The target is a KOW domain-containing protein from Bacteroidales.

Target sequence: MATAKFKTNDRVTIVSNSLQPQYKGKVGKIKKVYASFSDNDAEEREFFYRVEVDNTVLKGIACDSDLQPA

Starting nanobody, numbered sequentially along its chain: QVQLVETGGGSVQAGDSLTLSCAASERLLNLYIMGWYRQVPGKEREPVAALSITKGTTNYADSVEGRFTISRDNAKNTMYLRMSSLKPEDTAVYYCAAIERTRSGWFLFYWGQGTQVTVSS

Structure prediction before any mutation:
């Protein structure tokens, strides 16, 4: 079973965000991790992240490729 | 503003069946995954069942596989969770959820307010 790449309160750099492009390159904090079943494998989990920048919770949720360690 | 509304929760006895419904207030055009989560007080919400819109496949948590069935009625913007052979450990608040694609990889996540399911021994 896969585990999440990031956990709550981890600092991350936003690699992309076309919903709110002003946040590309900003450092945020993981507020919540959501596990979902993967599209590829019944036993695999896919993870999504609620991200906060400067006390503002960003619109939508990120996947692994939208974020990198800060 | 898409809203998801769960119905069908209630109190039943172990071994009973129950069907939950989740209605969306608008048609979601770019659905990626729809599913059901559940939460017991003091714990995180956990995934129970999911339907991949892209692949048409269903996935279930080990604890419910063989007992629960997720399905969808596109004409009514409605998703269902048929729960059979219910056990006391299935007691939880059940949430429906929808994940919609955007063009950028970020996703829109919609979440219902939940419906209580209580299973007595």
């Amino acid at each position: 079973m896969a585990t999440a790449k990031f956990k709550t309160n981890d600092r991350v750099t936003i690699v992309s965000n076309s919903l709110q492009p002003q946040y590309k390159g900003k450092v945020g904090k993981i507020k919540k991790v959501y596990a979902s079943f993967s599209d590829n494998d019944a036993e695999e989990r896919e993870f999504f992240y609620r991200v906060e920048v400067d006390n503002t919770v960003l619109k939508g949720i990120a996947c692994d490729s939208d974020l990198q360690p800060a | 503003q898409v809203q998801l509304v769960e119905t069908g929760g209630g109190s039943v006895q172990a071994g009973d069946s129950l069907t939950l419904s989740c209605a969306a207030s608008e048609r979601l055009l770019n659905l990626y995954i729809m599913g059901w989560y559940r939460q017991v007080p003091g714990k995180e919400r956990e995934p129970v069942a999911a339907l991949s819109i892209t692949k048409g496949t269903t996935n279930y948590a080990d604890s419910v596989e063989g007992r629960f069935t997720i399905s969808r009625d596109n004409a009514k913007n409605t998703m269902y969770l048929r729960m059979s052979s219910l056990k006391p450990e299935d007691t939880a608040v059940y949430y429906c959820a929808a994940i919609e694609r955007t063009r950028s990889g970020w996703f829109l996540f919609y979440w219902g307010q939940g419906t209580q399911v209580t299973v007595s021994s």

All structures and binding effects here are computed predictions, with no experimental measurements behind them.

## Mutant 1

Q: The binder's T54, in CDR2, only grazes target D39. What does T to R at position 54 do?

A: Predicted affinity is about the same. Arginine forms a salt bridge with D39, perhaps too exposed to matter, and the starting nanobody remains the working design.

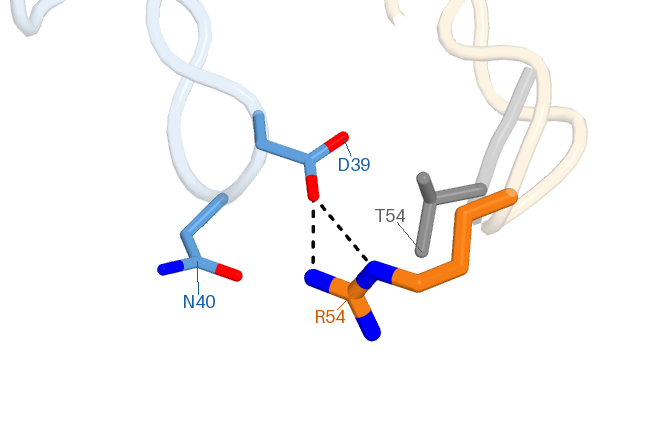
T to R at position 54 near target D39 and N40, with the old side chain gray, the new one orange and target residues blue. Throughout, dashed lines are the polar contacts of just the one model drawn; a bond that most other predictions lack is treated as absent in the text.

## Mutant 2

Q: Binder S52 hydrogen-bonds to target D39, while T54 and G105 brush target D39 and D66, respectively. What about S to T at 52, T to L at 54 and G to Q at 105?

A: Little change is expected, and none is kept. T52 preserves the bond, L54 finds no lasting partner, and Q105 reaches target S16 and S18. Gains and losses may cancel.

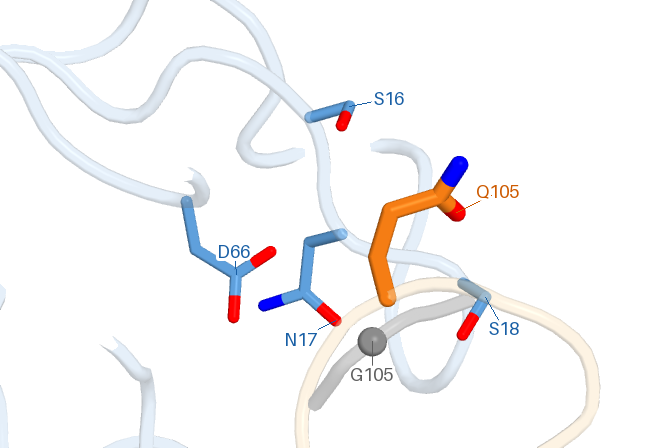
G to Q at position 105, beside target S16, N17, S18 and D66.

## Mutant 3

Q: In CDR3, F107 rests against target F48, I61 and C63, L108 against target K59, and F109 against target Y34 and I61. Suppose we change F to G at 107, L to Y at 108 and F to S at 109?

A: This is expected to hurt. G107 retains only a backbone bond to I61, Y108 shifts to target L19, and S109 loses Y34. Reduced hydrophobic packing is the likely cost.

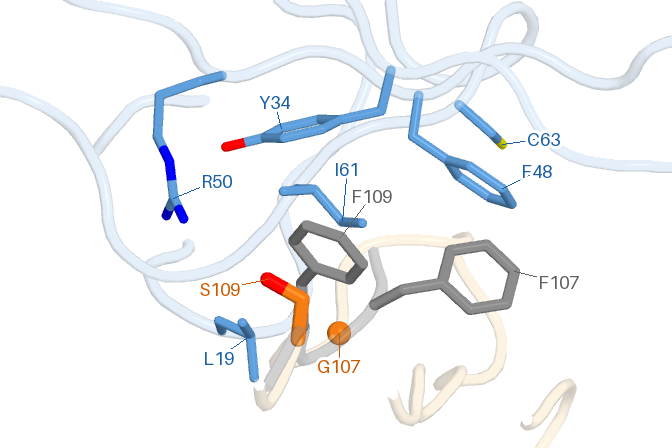
F to G at 107 and F to S at 109, near target Y34, F48, I61 and C63.

## Mutant 4

Q: How does F to L at position 107 fare alone, against the same target F48, I61 and C63?

A: Predicted affinity is lower. Leucine keeps those partners but may fill the space less well. Binder Y32 also loses its packing against target E46.

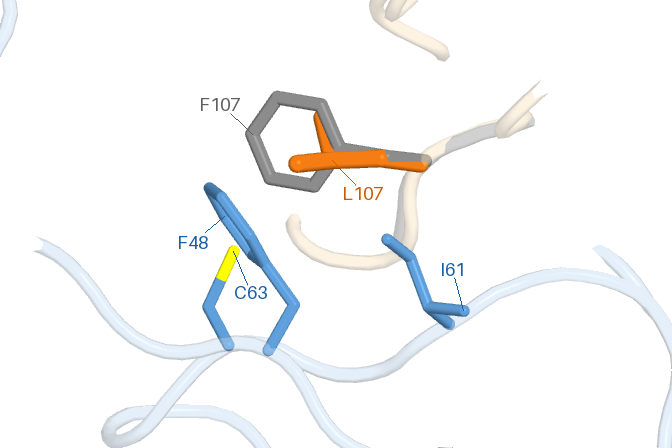
F to L at position 107, with target F48, I61 and C63.

## Mutant 5

Q: Binder Y32 lies against target D39 and hydrogen-bonds to target E46, S52 bonds to D39, and S104 skims target S18. What follows from Y to T at 32, S to L at 52 and S to N at 104?

A: Together they are expected to hurt. T32 scarcely reaches D39, L52 meets target S38, and N104 stays peripheral. Losing the bonds to both acids may be responsible.

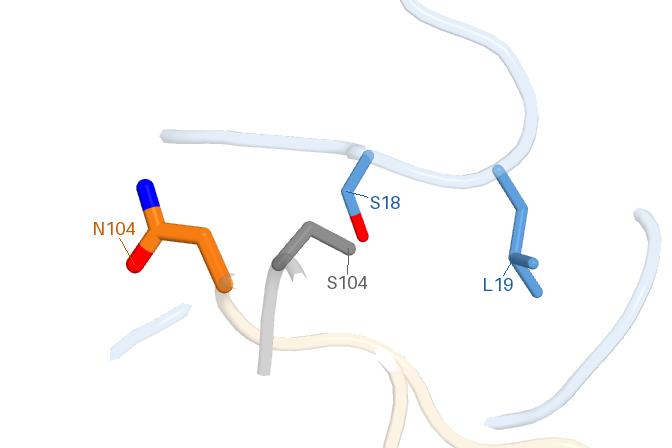
S to N at position 104, near target S18 and L19.

## Mutant 6

Q: Binder G105 makes only glancing contact with target D66. What happens with G to S at position 105?

A: Predicted affinity is higher, and this becomes the working design. Serine hydrogen-bonds to target S16 and the backbone of N17 and S18, probably securing that loop, while binder W106 gains contact with target I14.

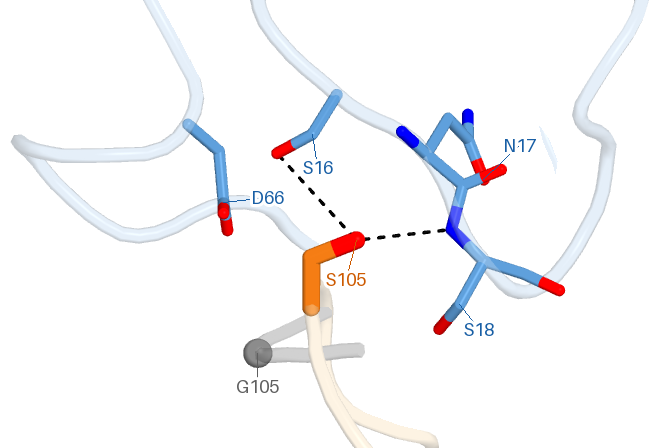
G to S at position 105, with target S16, N17, S18 and D66.

## Mutant 7

Q: Binder K55 leans on target D39. Does K to S at position 55 matter?

A: Predicted affinity hardly moves, so lysine stays. Serine nearly loses D39, suggesting that this contact contributes little.

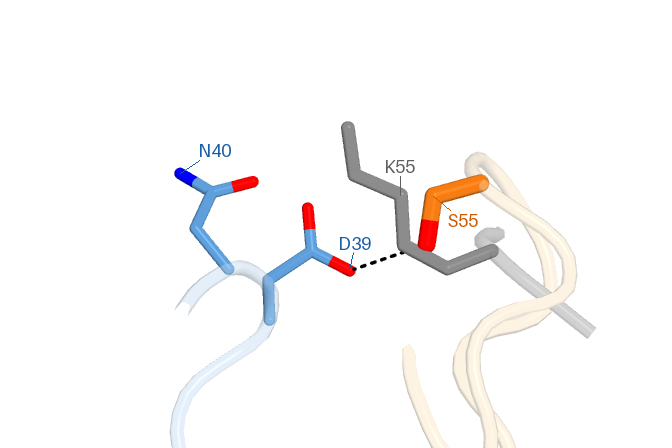
K to S at position 55, beside target D39 and N40.

## Mutant 8

Q: Binder S105 bonds to the target's S16 loop, W106 nestles among target I14, V51, L58 and I61, and F107 covers target F48. What of S to G at 105, W to G at 106 and F to L at 107?

A: Predicted affinity is far lower. The binder cannot be placed reliably, so new contacts are unknown, but it has plausibly lost its main anchor.

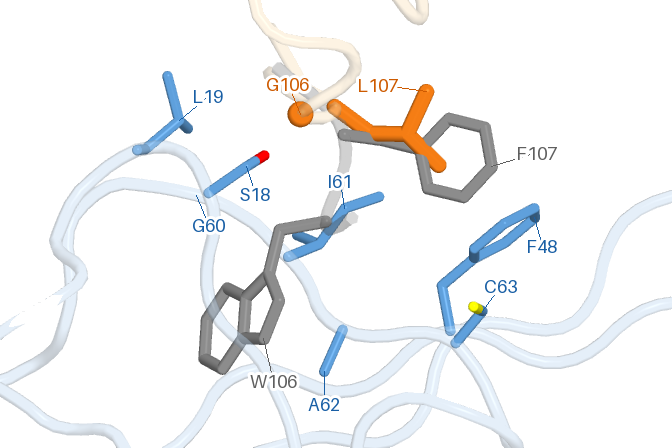
W to G at 106 and F to L at 107, near target L19, F48, I61 and C63.

## Mutant 9

Q: Binder N59 touches target F37 and A42 and bonds to the target backbone at S38 and A42. What would N to F at position 59 do?

A: It is expected to help, and joins the working design. Phenylalanine gives up the bonds but stays against F37, where aromatic packing may be worth more. Binder K55 also gains a salt bridge to target D41 and a bond to the backbone of target D39.

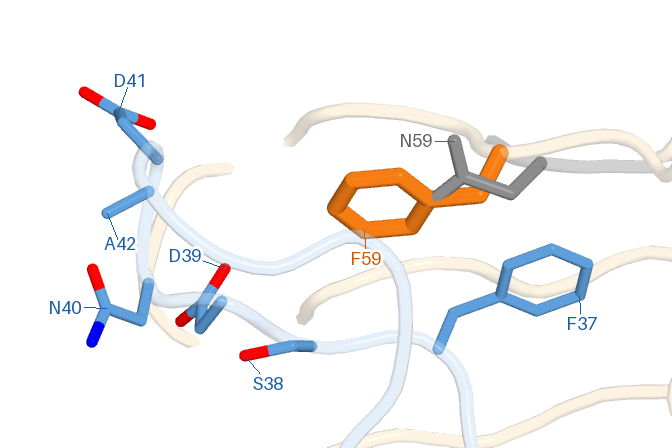
N to F at position 59, alongside target F37 through A42.

## Mutant 10

Q: Binder S52 offers a hydrogen bond to target D39. How about S to F at position 52?

A: This is expected to hurt badly. The ring lies against target F37, S38 and D39, but the bond disappears and binder Y32 loses its packing with target D39 and E46. The site seems suited to a small hydroxyl side chain.

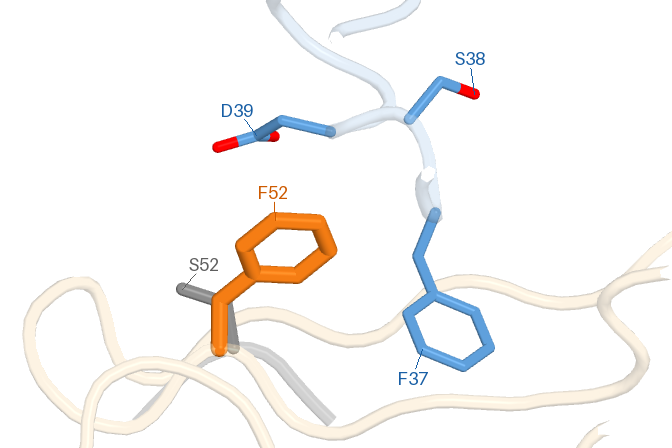
S to F at position 52, with target F37, S38 and D39.

## Mutant 11

Q: Binder S105 bonds to target S16, N17 and S18. With F59 now in the binder, what does S to G at position 105 do?

A: Predicted affinity is lower. Glycine merely brushes target S18 and D66, and binder W106 loses target I14, supporting the idea that serine's bonds organize this region.

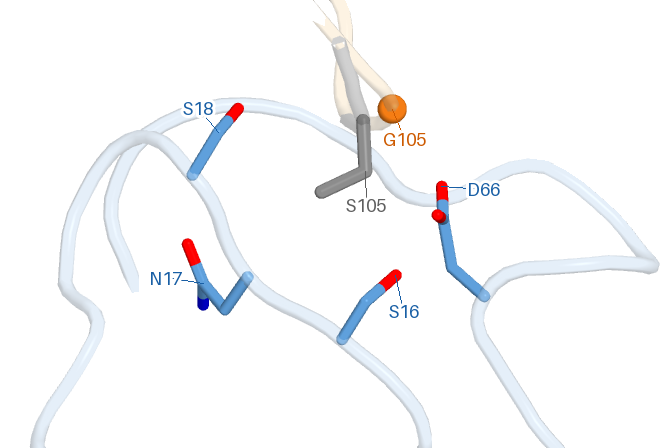
S to G at position 105, near target S16, N17, S18 and D66.

## Mutant 12

Q: Binder T57 grazes target D39, R103 has no stable partner, and F109 meets target Y34 and I61. What comes of T to K at 57, R to G at 103 and F to L at 109?

A: Predicted affinity is higher, and all three enter the working design. K57 takes over the salt bridge to target D41 from binder K55, G103 skims target S18, and L109 keeps both partners. Lysine plausibly suits this acidic loop, but no single mutation can be credited.

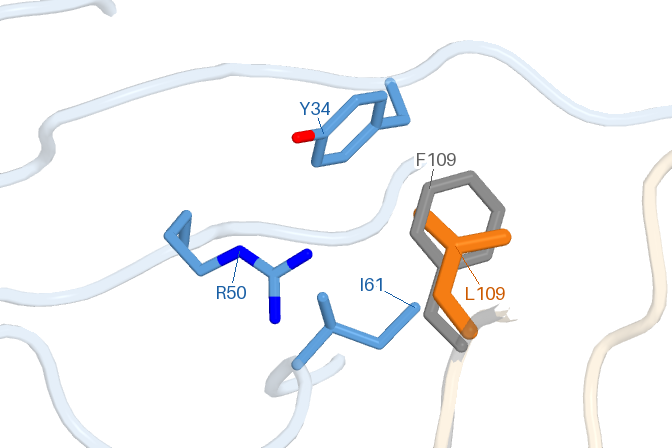
F to L at position 109, with target Y34, R50 and I61.

## Mutant 13

Q: Binder Y32 contacts target D39, E46 and F48, S105 holds the target's S16 loop, and L108 touches target L19 and K59. Suppose we combine Y to L at 32, S to D at 105 and L to A at 108?

A: The combination is expected to hurt greatly. L32 and A108 lose steady contact, and D105 bonds to the loop but sits near target D66. Lost packing and charge repulsion could both contribute.

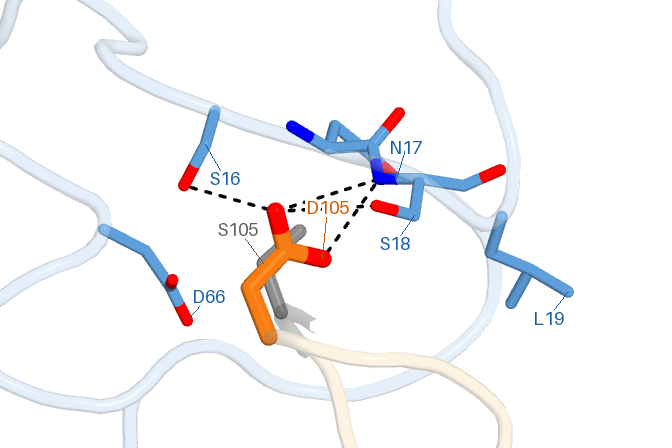
S to D at position 105, beside target S16 through L19 and D66.

## Mutant 14

Q: Binder W106 sits among target I14, V51, L58, I61 and their neighbors, and bonds to target S16 and D66. What does W to K at position 106 bring?

A: Predicted affinity is much lower. Lysine leaves those partners for target S18 and L19, probably because a charged chain cannot replace a broad ring in a largely hydrophobic pocket.

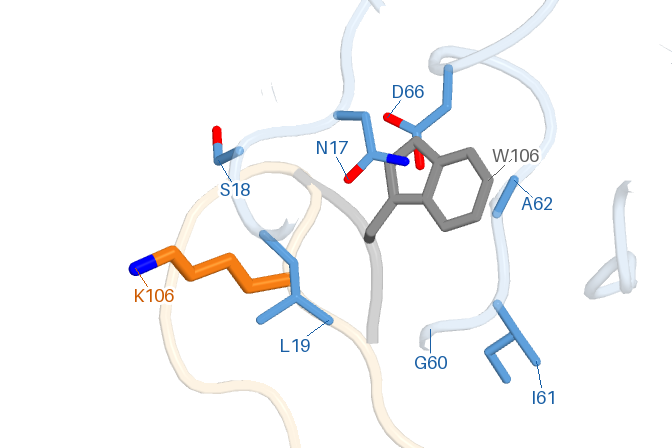
W to K at position 106, near target S18, L19, I61 and D66.

## Mutant 15

Q: Binder Y32 bonds to target E46 and S105 to target S18, while L109 rests on target Y34 and I61. What about Y to P at 32, S to F at 105 and L to T at 109?

A: These are expected to hurt severely. No dependable bound arrangement emerges, so contacts cannot tell us which mutation is responsible.

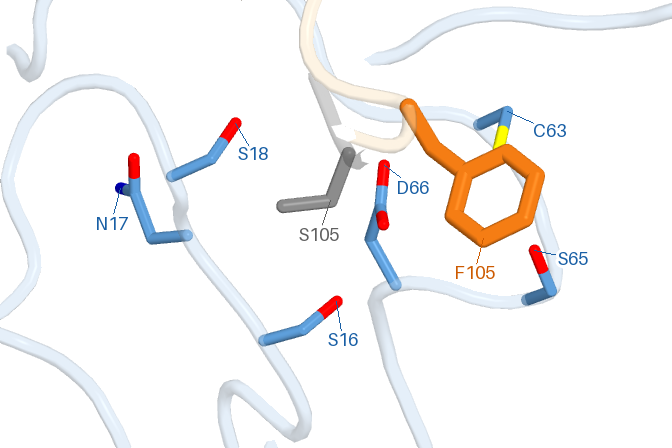
S to F at position 105, with target S16, N17, S18 and D66.

## Mutant 16

Q: Binder K55 touches target D39, F59 meets target F37, and S105 bonds to target N17 and S18. Where do K to S at 55, F to N at 59 and S to G at 105 lead?

A: Predicted affinity is far lower. S55 and G105 make only faint contact, while N59 touches target F37 and A42. Undoing two earlier gains probably explains it, since the mutation at 55 was neutral alone.

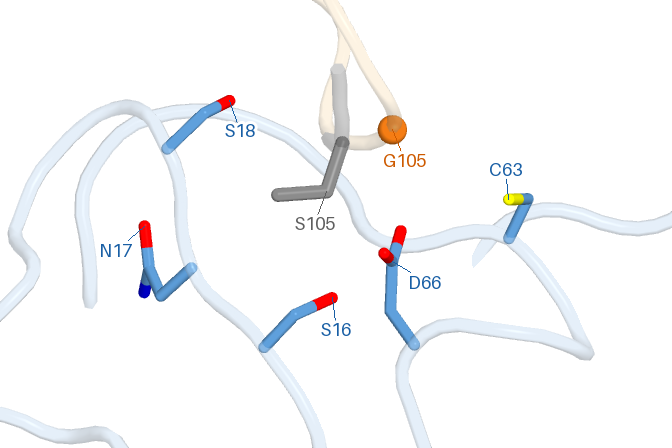
S to G at position 105, beside target S16, N17, S18, C63 and D66.

## Mutant 17

Q: Again, binder K55 meets target D39, S105 the target's S16 loop, and L109 target Y34 and I61. How do K to T at 55, S to P at 105 and L to Y at 109 fare?

A: They are expected to hurt a great deal. T55 bonds to D39 and Y109 keeps its partners, but P105 only rests against S16. The missing serine bonds are a likely cause, though not isolated here.

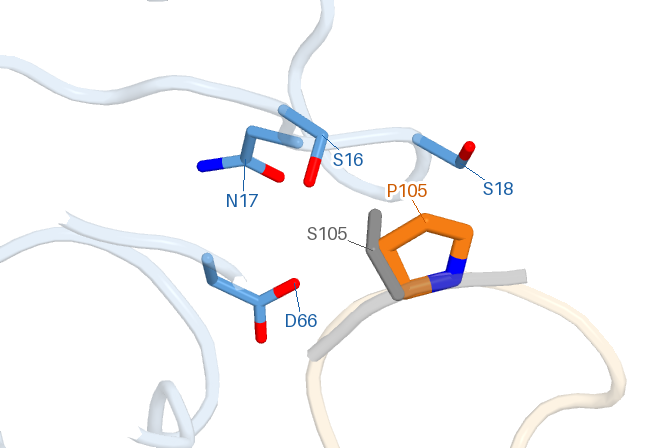
S to P at position 105, near target S16, N17, S18 and D66.

## What the target wants

The best design is mutant 12, with far higher predicted affinity than the start. It carries T to K at 57, N to F at 59, R to G at 103, G to S at 105 and F to L at 109.

Final sequence: QVQLVETGGGSVQAGDSLTLSCAASERLLNLYIMGWYRQVPGKEREPVAALSITKGKTFYADSVEGRFTISRDNAKNTMYLRMSSLKPEDTAVYYCAAIERTGSSWFLLYWGQGTQVTVSS

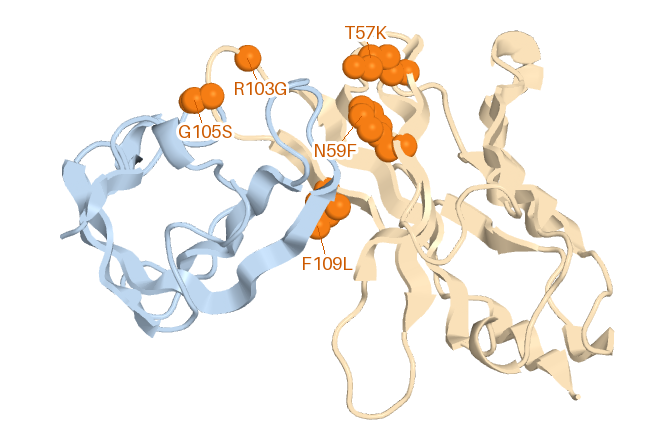
The final complex, with the target pale blue, the binder pale orange and side chains that differ from the start as orange spheres.

The predictions favor a CDR3 anchored by tryptophan at 106, in the pocket around target V51, L58 and I61, and phenylalanine at 107, against target F48 and C63. Beside them, they favor serine at 105 to hydrogen-bond with the target's S16 loop. Leucines at binder positions 108 and 109 extend the packing, though neither was tested alone.

Along the target's stretch from F37 to E46, they favor an aromatic ring at binder position 59 and a small hydroxyl side chain at 52. Tyrosine at 32 and lysine at 57 appear to suit the nearby acids, on evidence from combined mutations, while 54 and 55 look tolerant.

The predictions argue against bulk at binder position 52, glycine at 105, lysine at 106 and a smaller side chain at 107. Aspartate, phenylalanine and proline at 105 are also suspect, although each appeared only alongside other mutations.